# Heavy- and light-chain changes at the DUF7768 domain interface

## The target and its site

The target was a DUF7768 domain-containing protein from Actinobacteria bacterium ADurb.Bin444, and the sequence used may be one domain of a longer protein. The binder was an antibody Fv, made of a heavy and a light variable domain. All structures and binding effects reported here were inferred by computation; none was observed in an experiment.

Target sequence: MKLIYTAGPYRAATPYDVRRNIERARDVAAALWRMGWAVVCPHANSAHLDGVVPEERFLEGDLEMLRRCDALVLIPGWHVSEGSRAEKAEAERHGIPVYVWPHDGAVLAGEVGATP

Starting binder, heavy then light: VH: QVQLQHSGGGLEQPGGSLRISCAASGFTFSGGRMSWVRQAPGKGLQWVSTIYGRQESIHYADSVRGRFTVSRDTSKNMVYLQMNSLRVEDTALYYCVKAHKEEEFWGQGTLVTVSS VL: DIQMTQSPATLSVSPGETVTLSCRASQSVSKYLAWYRHKAGQAPMILVSGASNRASGAPARFSGSGYGTEFTLTITSLQSEDFAVYYCLQYYDFKFTFGQGTKVEVK

Predicted starting complex, target first:
């Protein structure tokens, strides 16, 4: 079972747009689960846990989860997200392949042996 | 069994072009990081370029940026280094390196000589 | 660019000795430091990544330590294959840089 991390925008100017960012990340995660990936989606993992620990602890935990993944996929809007750029850099340091959604969807399916 | 097989290389004049390639086999994950590292005669190791995926995930050393292009053909498990506008200082043994997370393997290298 | 400086440049030692090699970065590279052994006529071999994580396949006699700007590689009980050139590599920045190398040679 291969593990993939989804990276994309979370913070936005309005709560509506934050919710939209989370929904987009979850849609990508669902598509990856259907292909046969196990998915780490930080948008879905910790969104309802704000305040349980200091924010630094969540950031450290997210990077630790990323380091254990086999691949990273970047969600549209990642260029302007400081968090997504940091996650891309960390994946690169660890030799974790970086894909771009939706452009690399077929490549990602091939990595897990999904039939056409 | 993991193997990295080099091909290409040889003698070229300054200003000329040459393409070298590296074929990878035996890896459990085809999407890993591919790097080019070179060693000029009597010199140490120098990083040249790395490809992780798409254009946003390709990086070059300043000394080769604009002259060298990395590409890959996933159907053949090949990575290529297209070297244009060659200079005498590009003379080196060129290694390909494949890494995914904690796994890293080096090819035996191919010699590129640039002289008039 | 981040400059990596290795010391000593050359080390003359006998088989069986324990040695320590140093690598210094011009700015912090956190833990993103790797060590390589390069024997003449062979491809380089990764020994350590993440400053202290011994690579799969690297002999147990190799250990790394350090953080930020100062790093060391320790080789206990040198073997004949350990007479080689050693490189550190920072991969904190996307522009990877190697140190200039330390040559370990037989006394």

Residues are numbered sequentially along each chain. The target's site combined charged helix residues, such as Arg67, Glu92, Arg93 and Glu111, with loop residues including Asp70, Pro97 and Asp104. In the starting model the heavy chain covered most of this surface, while light-chain tyrosines sat around target Arg93.

## CDR-H1 and light Tyr32

Trial 1 combined heavy Phe29 to Asn, heavy Gly31 to Trp and light Tyr32 to Gln. Phe29 had packed against target Lys2, Trp37, Pro97 and Glu111; the backbone of Gly31 had hydrogen-bonded to Glu111; and Tyr32 had bonded to Glu90 while packing on Arg93 and His94. The effect of the three changes on binding was predicted to be negative, so the starting design remained the running best. No new contacts could be modelled reliably. Polar asparagine probably suited the Phe29 pocket less well, but the changes were not separated.

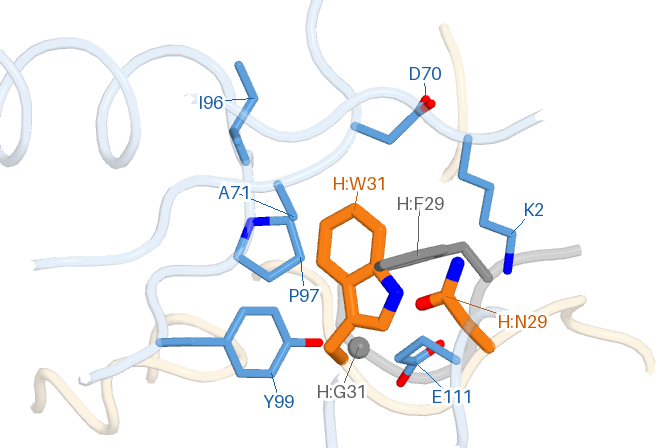
Heavy Phe29 to Asn and Gly31 to Trp, laid onto the earlier design's pose, with the old side chains in gray, the new ones in orange and target residues including Lys2, Pro97 and Glu111 in blue. Each close-up shows one of several predicted models, with close polar atoms joined by dashes; the discussion ignores those that don't recur across predictions.

Trial 2 paired heavy Arg33 to Lys with light Tyr32 to Lys. Arg33 had made only slight contact with target Glu92, Arg93 and Gly95, whereas Tyr32 held the contacts described above. Given both changes, the model would expect binding that is diminished, and the running best stood. The new contacts were uncertain. Light Lys32 would have brought positive charge toward Arg93, a possible reason for the loss.

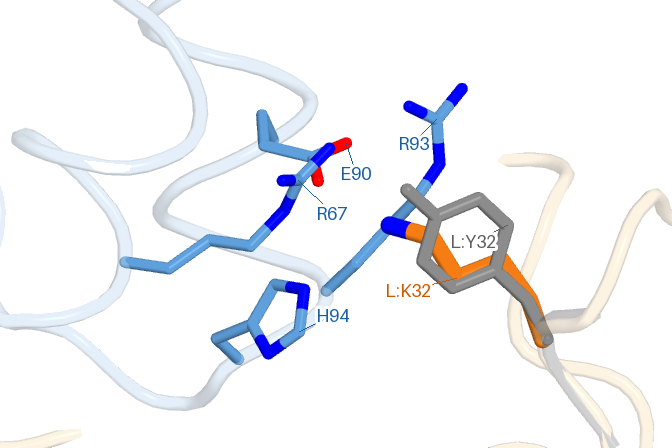
Light Tyr32 to Lys, laid onto the earlier design's pose, with target Arg67, Glu90, Arg93 and His94.

Trial 3 made a single change, heavy Gly32 to Arg. The glycine had only grazed target Pro97. With arginine there, the variant was expected to fall short of the running best in binding the target, and it was not carried forward. Its contacts could not be placed with confidence; arginine's much greater bulk may have been hard to accommodate in this loop arrangement.

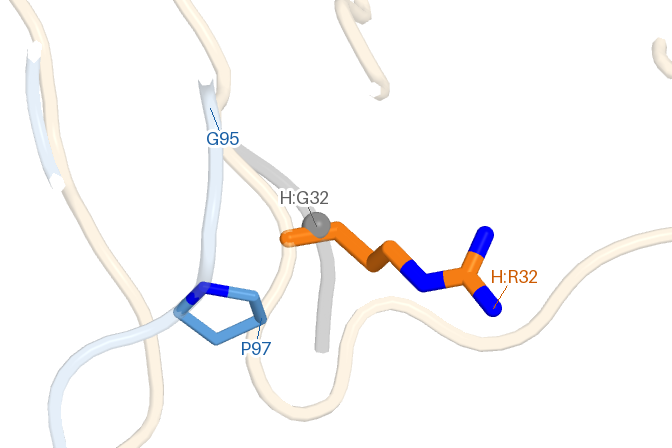
Heavy Gly32 to Arg, laid onto the earlier design's pose, with target Gly95 and Pro97.

## CDR-H1 and CDR-H2

Trial 4 joined heavy Thr28 to Glu, Arg33 to His and Arg54 to Val. Thr28 had lightly touched target Lys2, Arg33 had made its slight contacts near Glu92, and Arg54 had formed a salt bridge with Asp104. The interface after these changes was predicted to be plausibly less stable, leaving the running best in place. The model gave no dependable replacement contacts. Nonpolar valine could not bond to Asp104, which may have contributed.

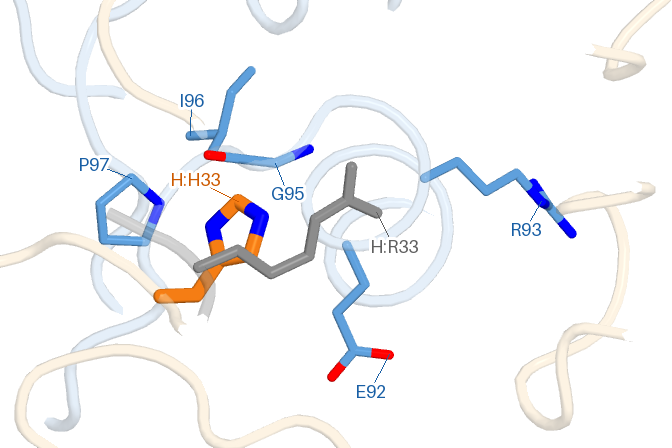
Heavy Arg33 to His, laid onto the earlier design's pose, with target residues including Glu92, Arg93 and Pro97.

Trial 5 tested heavy Ser30 to Tyr alone. The serine had hydrogen-bonded to target Glu111. With this change applied to the binder, binding was predicted to go down, and the serine was kept. How the tyrosine met the target was unclear, though its larger side chain may have fitted poorly where serine had been.

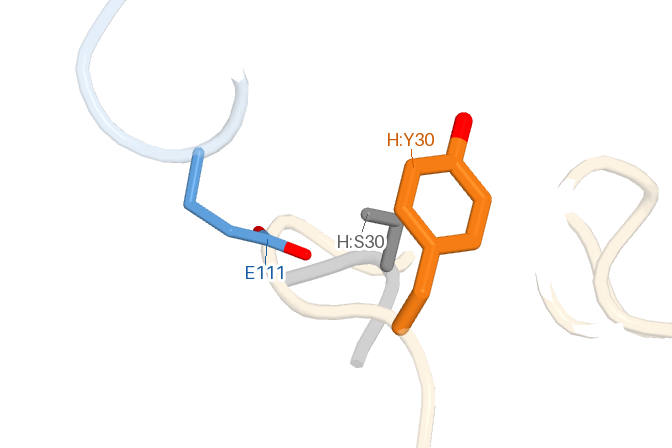
Heavy Ser30 to Tyr, with target Glu111.

Trial 6 changed heavy Arg54 to Ser, again removing the salt bridge to target Asp104. The effect on binding was predicted to be positive, and this variant became the running best. The backbone of Ser54 now bonded to the backbone of Val98. Elsewhere, heavy Lys101 gained a side-chain bond to the backbone of Cys69 but lost its backbone pairing with His94, and light Tyr32 gained a bond to His94. The smaller serine may have allowed a closer approach.

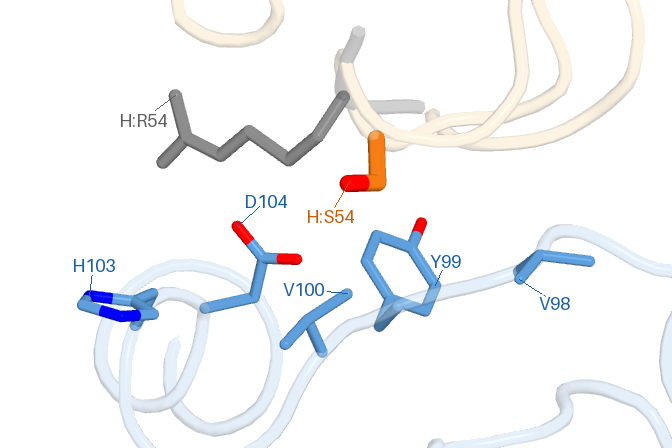
Heavy Arg54 to Ser, with target residues including Val98, Tyr99 and Asp104.

## CDR-H2 and CDR-H3

Trial 7 changed heavy Tyr52 to Arg. In the running best, Tyr52 packed on target Glu92 and Val98, and its backbone paired with that of Val98. Given the arginine, the model would expect binding that is diminished, so Tyr52 stayed. No clear new contacts emerged. Because arginine's charge should have suited Glu92, loss of the aromatic ring is the likelier explanation.

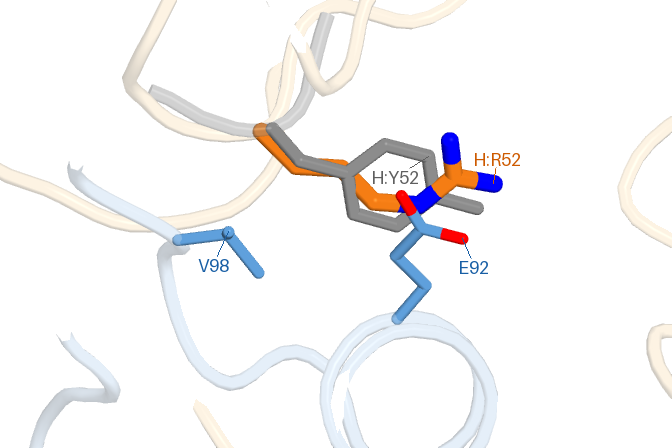
Heavy Tyr52 to Arg, with target Glu92 and Val98.

Trial 8 changed heavy Lys101 to Tyr. The lysine side chain had bonded to the backbone of target Arg68 and Cys69 and formed a salt bridge with Asp70, while its backbone paired with Gly95. The variant was expected to fall short of the running best in binding the target, and the lysine was retained. The tyrosine's contacts were not resolved, but an uncharged side chain could not have replaced the salt bridge.

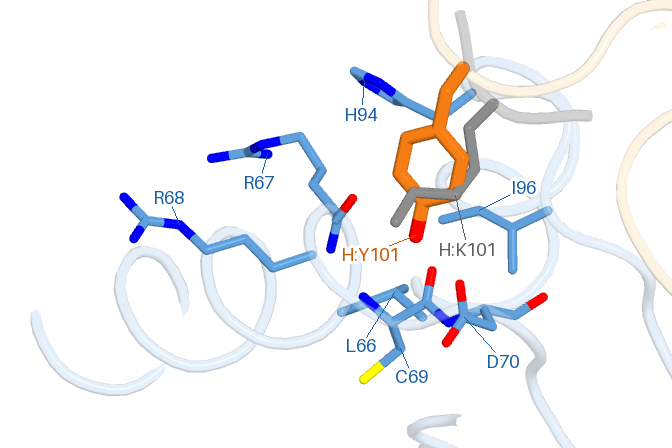
Heavy Lys101 to Tyr, laid onto the earlier design's pose, with target residues including Arg68, Cys69 and Asp70.

## The heavy loops together with CDR-L3

Trial 9 combined heavy Gly32 to Arg with light Tyr92 to Lys. Gly32 had lightly touched target Pro97 and Tyr99; Tyr92 had packed on Arg93 and bonded to it through its backbone. The interface was predicted to be plausibly much less stable, and the running best did not change. Neither new side chain had a trustworthy placement. Lysine beside Arg93 would have put like charges together, a possible contribution.

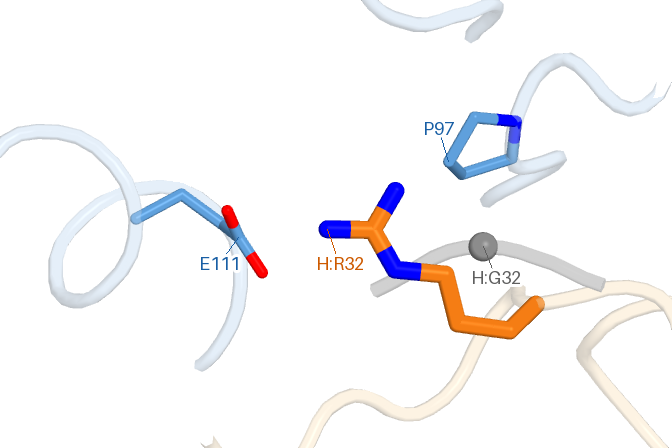
Heavy Gly32 to Arg, with target Pro97 and Glu111.

Trial 10 brought together heavy Ser57 to Arg, heavy His100 to Glu and light Tyr91 to Gln. Ser57 had bonded to target Glu92 and packed on Val98, His100 had bonded to the backbone of Asp70 and packed on Asp70 and Pro97, and Tyr91 had packed on Arg93. With all three applied, binding was predicted to go down sharply; none was kept. The resulting contacts were indistinct. Glutamate near Asp70 would have risked charge repulsion.

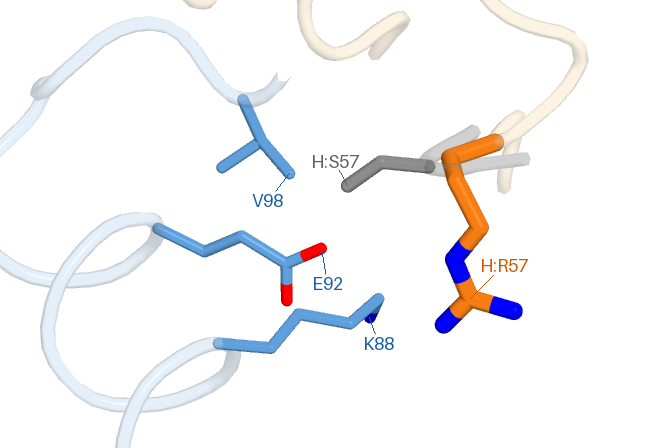
Heavy Ser57 to Arg, with target Lys88, Glu92 and Val98.

Trial 11 joined heavy Tyr52 to Gly, heavy Lys101 to Gly and light Tyr92 to Trp. The contacts at stake were those of Tyr52 with target Glu92 and Val98, of Lys101 with Arg68 through Asp70, and of Tyr92 with Arg93. The effect on binding was predicted to be strongly negative, and the running best persisted. No firm new contacts were seen. The two glycines would have removed the side chains that made much of this contact, though the share of each change is unknown.

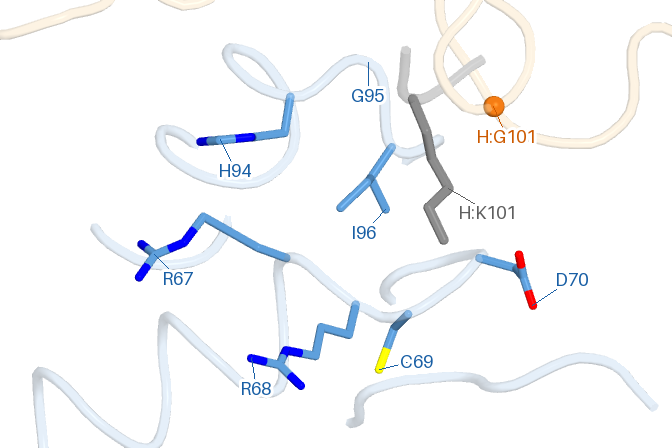
Heavy Lys101 to Gly, laid onto the earlier design's pose, with target residues including Arg68, Cys69 and Asp70.

Trial 12 paired heavy Gly32 to Arg with light Tyr91 to Phe. Gly32 had made slight contact with target Pro97 and Tyr99, and Tyr91 had packed on Arg93. Given both changes, the model would expect binding that is greatly diminished, so neither was adopted. The new contacts remained uncertain, and the known ones do not explain so large a loss, since phenylalanine keeps the aromatic ring.

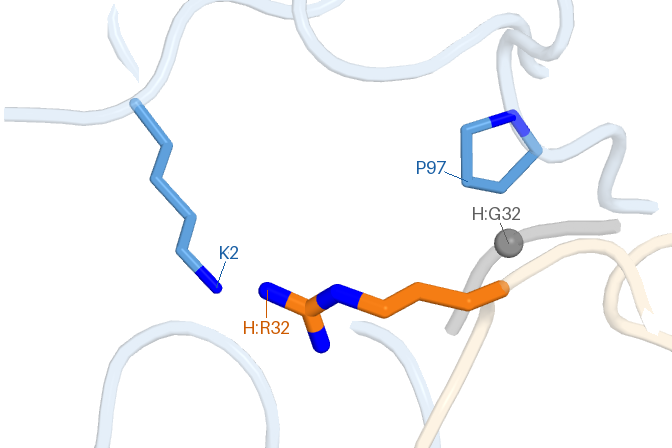
Heavy Gly32 to Arg, with target Lys2 and Pro97.

## CDR-H1 with CDR-H3

Trial 13 combined heavy Gly32 to Arg with heavy His100 to Phe. The glycine made little contact, whereas the His100 side chain bonded to the backbone of target Asp70 and packed on Asp70 and Pro97. The variant was expected to fall short of the running best in binding the target, and the pair was set aside. Its contacts were not clearly defined. Phenylalanine could not have kept the histidine's hydrogen bond, which may have mattered.

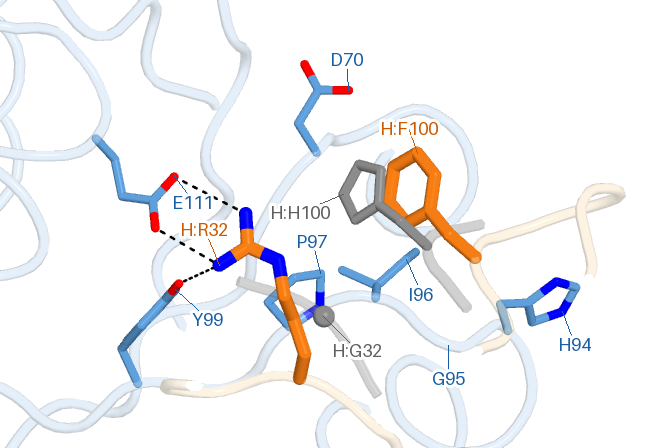
Heavy His100 to Phe and Gly32 to Arg, with target residues including Asp70, Pro97 and Glu111.

Trial 14 joined heavy Phe29 to Asp, His100 to Ala and Lys101 to Glu. Phe29 packed around target Trp37 and Pro97, His100 met Asp70 and Pro97, and Lys101 held Asp70 and the neighboring backbone. The interface was predicted to be plausibly far less stable, and the running best was unchanged. No reliable new contacts appeared. Glutamate in place of lysine would have set negative charge against Asp70, a likely but unisolated factor.

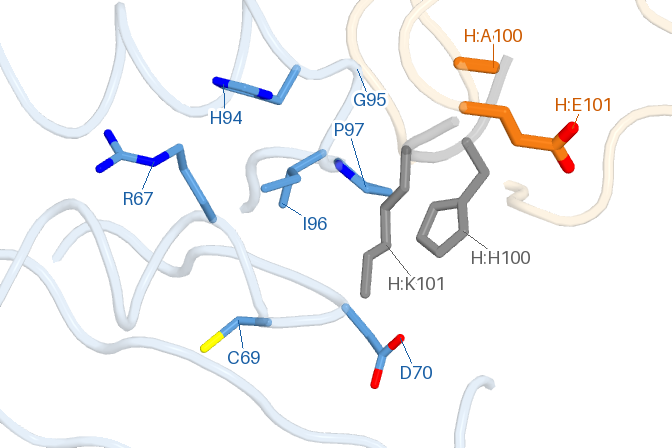
Heavy Lys101 to Glu and His100 to Ala, with target residues including Cys69, Asp70 and Pro97.

## CDR-H1 with CDR-H2

Trial 15 combined heavy Phe29 to Val, Ser30 to Tyr and Gln55 to Glu. Phe29 had packed on target Lys2, Trp37, Pro97 and Glu111, Ser30 had bonded to Glu111, and Gln55 had made no steady contact. With these changes applied, binding was predicted to go up by a large margin, and the variant became the running best. Val29 made no steady contact, but Tyr30 packed on Tyr99, Asp104 and Val107 and bonded to Asp104, while Glu55 packed on Trp78 and Val100. The backbone of Gly31 exchanged its bond to Glu111 for one with the backbone of Val98. Tyr30's larger aromatic surface may have helped, though the three effects cannot be separated.

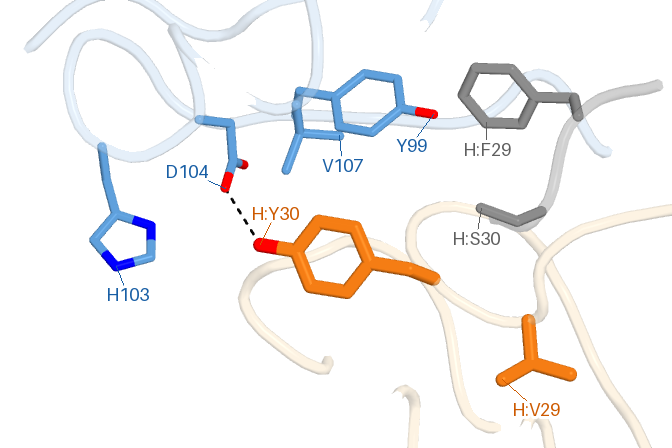
Heavy Ser30 to Tyr and Phe29 to Val, with the old binder laid onto the new pose and target Tyr99, His103, Asp104 and Val107.

## The reshaped heavy loops

Trial 16 returned to heavy Gly32 to Arg and His100 to Phe, now on the trial 15 design. Here Gly32 only brushed target Pro97, and His100 packed on Pro97 without its earlier bond to Asp70. The effect on binding was predicted to be strongly positive, and the pair entered the running best. Arg32 formed a salt bridge with Glu111, bonded to Tyr99 and the backbone of Thr115, and packed on Pro97 and Pro116. Phe100 packed on Asp70, Ile96, Pro97 and Pro116. Lys101 lost its salt bridge with Asp70. Arginine's charge match with Glu111 probably contributed, but the pair was not split.

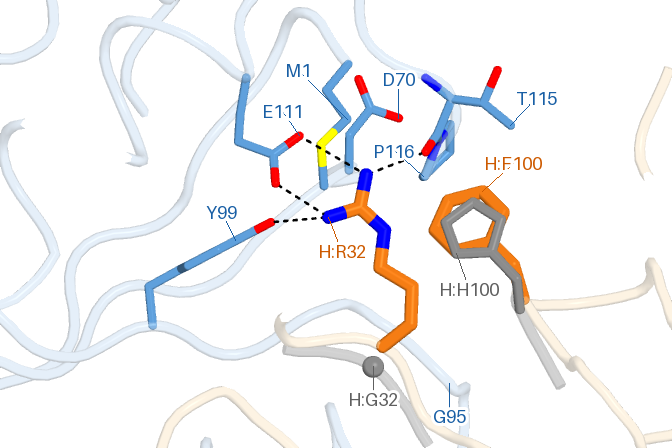
Heavy His100 to Phe and Gly32 to Arg, with target residues including Asp70, Glu111, Thr115 and Pro116.

Trial 17 paired heavy Thr28 to Lys with light Phe96 to Leu. Thr28 had lightly touched target Glu111, and Phe96 had made no steady contact. Given both changes, the model would expect binding that is essentially unaltered, so the running best was retained. Lys28 bonded to the backbone of Gly110, while Leu96 still made no steady contact. The added bond brought no predicted gain.

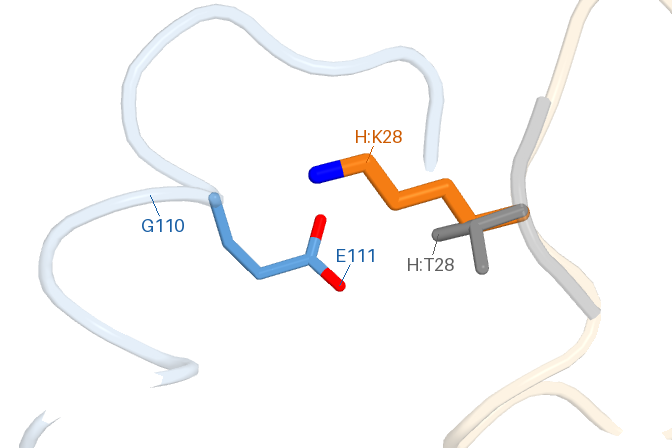
Heavy Thr28 to Lys, with target Gly110 and Glu111.

## The complete interface

The best design overall was the one from trial 16, predicted to bind far better than the start. It carried six heavy-chain changes: Phe29 to Val, Ser30 to Tyr, Gly32 to Arg, Arg54 to Ser, Gln55 to Glu and His100 to Phe.

Final binder, heavy then light: VH: QVQLQHSGGGLEQPGGSLRISCAASGFTVYGRRMSWVRQAPGKGLQWVSTIYGSEESIHYADSVRGRFTVSRDTSKNMVYLQMNSLRVEDTALYYCVKAFKEEEFWGQGTLVTVSS VL: DIQMTQSPATLSVSPGETVTLSCRASQSVSKYLAWYRHKAGQAPMILVSGASNRASGAPARFSGSGYGTEFTLTITSLQSEDFAVYYCLQYYDFKFTFGQGTKVEVK

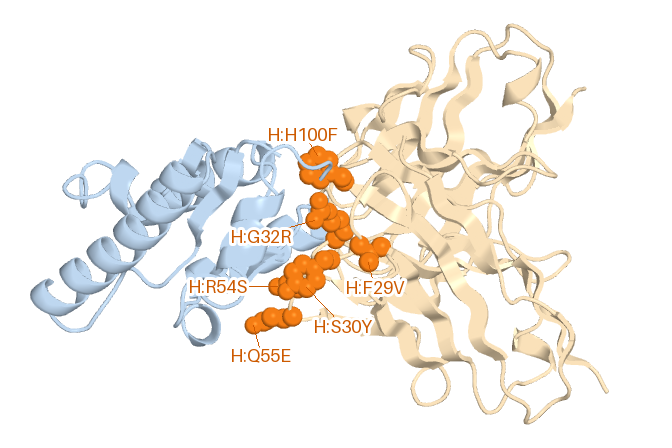
The whole final complex, with the target in pale blue, the binder in pale orange and the side chains that differ from the start as orange spheres.

## What this target wants from a binder

The predictions favored a heavy chain that matched each part of the site with a different chemistry. At heavy 101 they favored lysine, whose side chain bonded to the target backbone around Arg67 to Cys69. Tyrosine alone was predicted to be worse there, as were glycine and glutamate within groups. At heavy 52 they favored tyrosine beside target Glu92: arginine alone fell short, as did a group containing glycine.

Heavy 54 favored small, polar serine over arginine, even at the cost of a salt bridge. Tyrosine at heavy 30 depended on its setting, falling short alone in the starting design but belonging to a much stronger group after Ser54 was in place. Arginine at heavy 32 and phenylalanine at heavy 100 likewise succeeded only as a pair in the reshaped interface, where they reached Glu111 and the prolines at 97 and 116. A change that fails in one setting may therefore merit another test after its neighbors change.

On the light chain, the predictions favored keeping tyrosines at 32, 91 and 92 around target Arg93. Every tested group that replaced one was predicted to be worse, although none of these positions was tested alone. The main things to avoid appear to be acidic side chains near target Asp70 and additional positive charge near Arg93, both inferences from grouped changes. An extra hydrogen bond at the edge, as at heavy 28, was not by itself a sign of stronger predicted binding.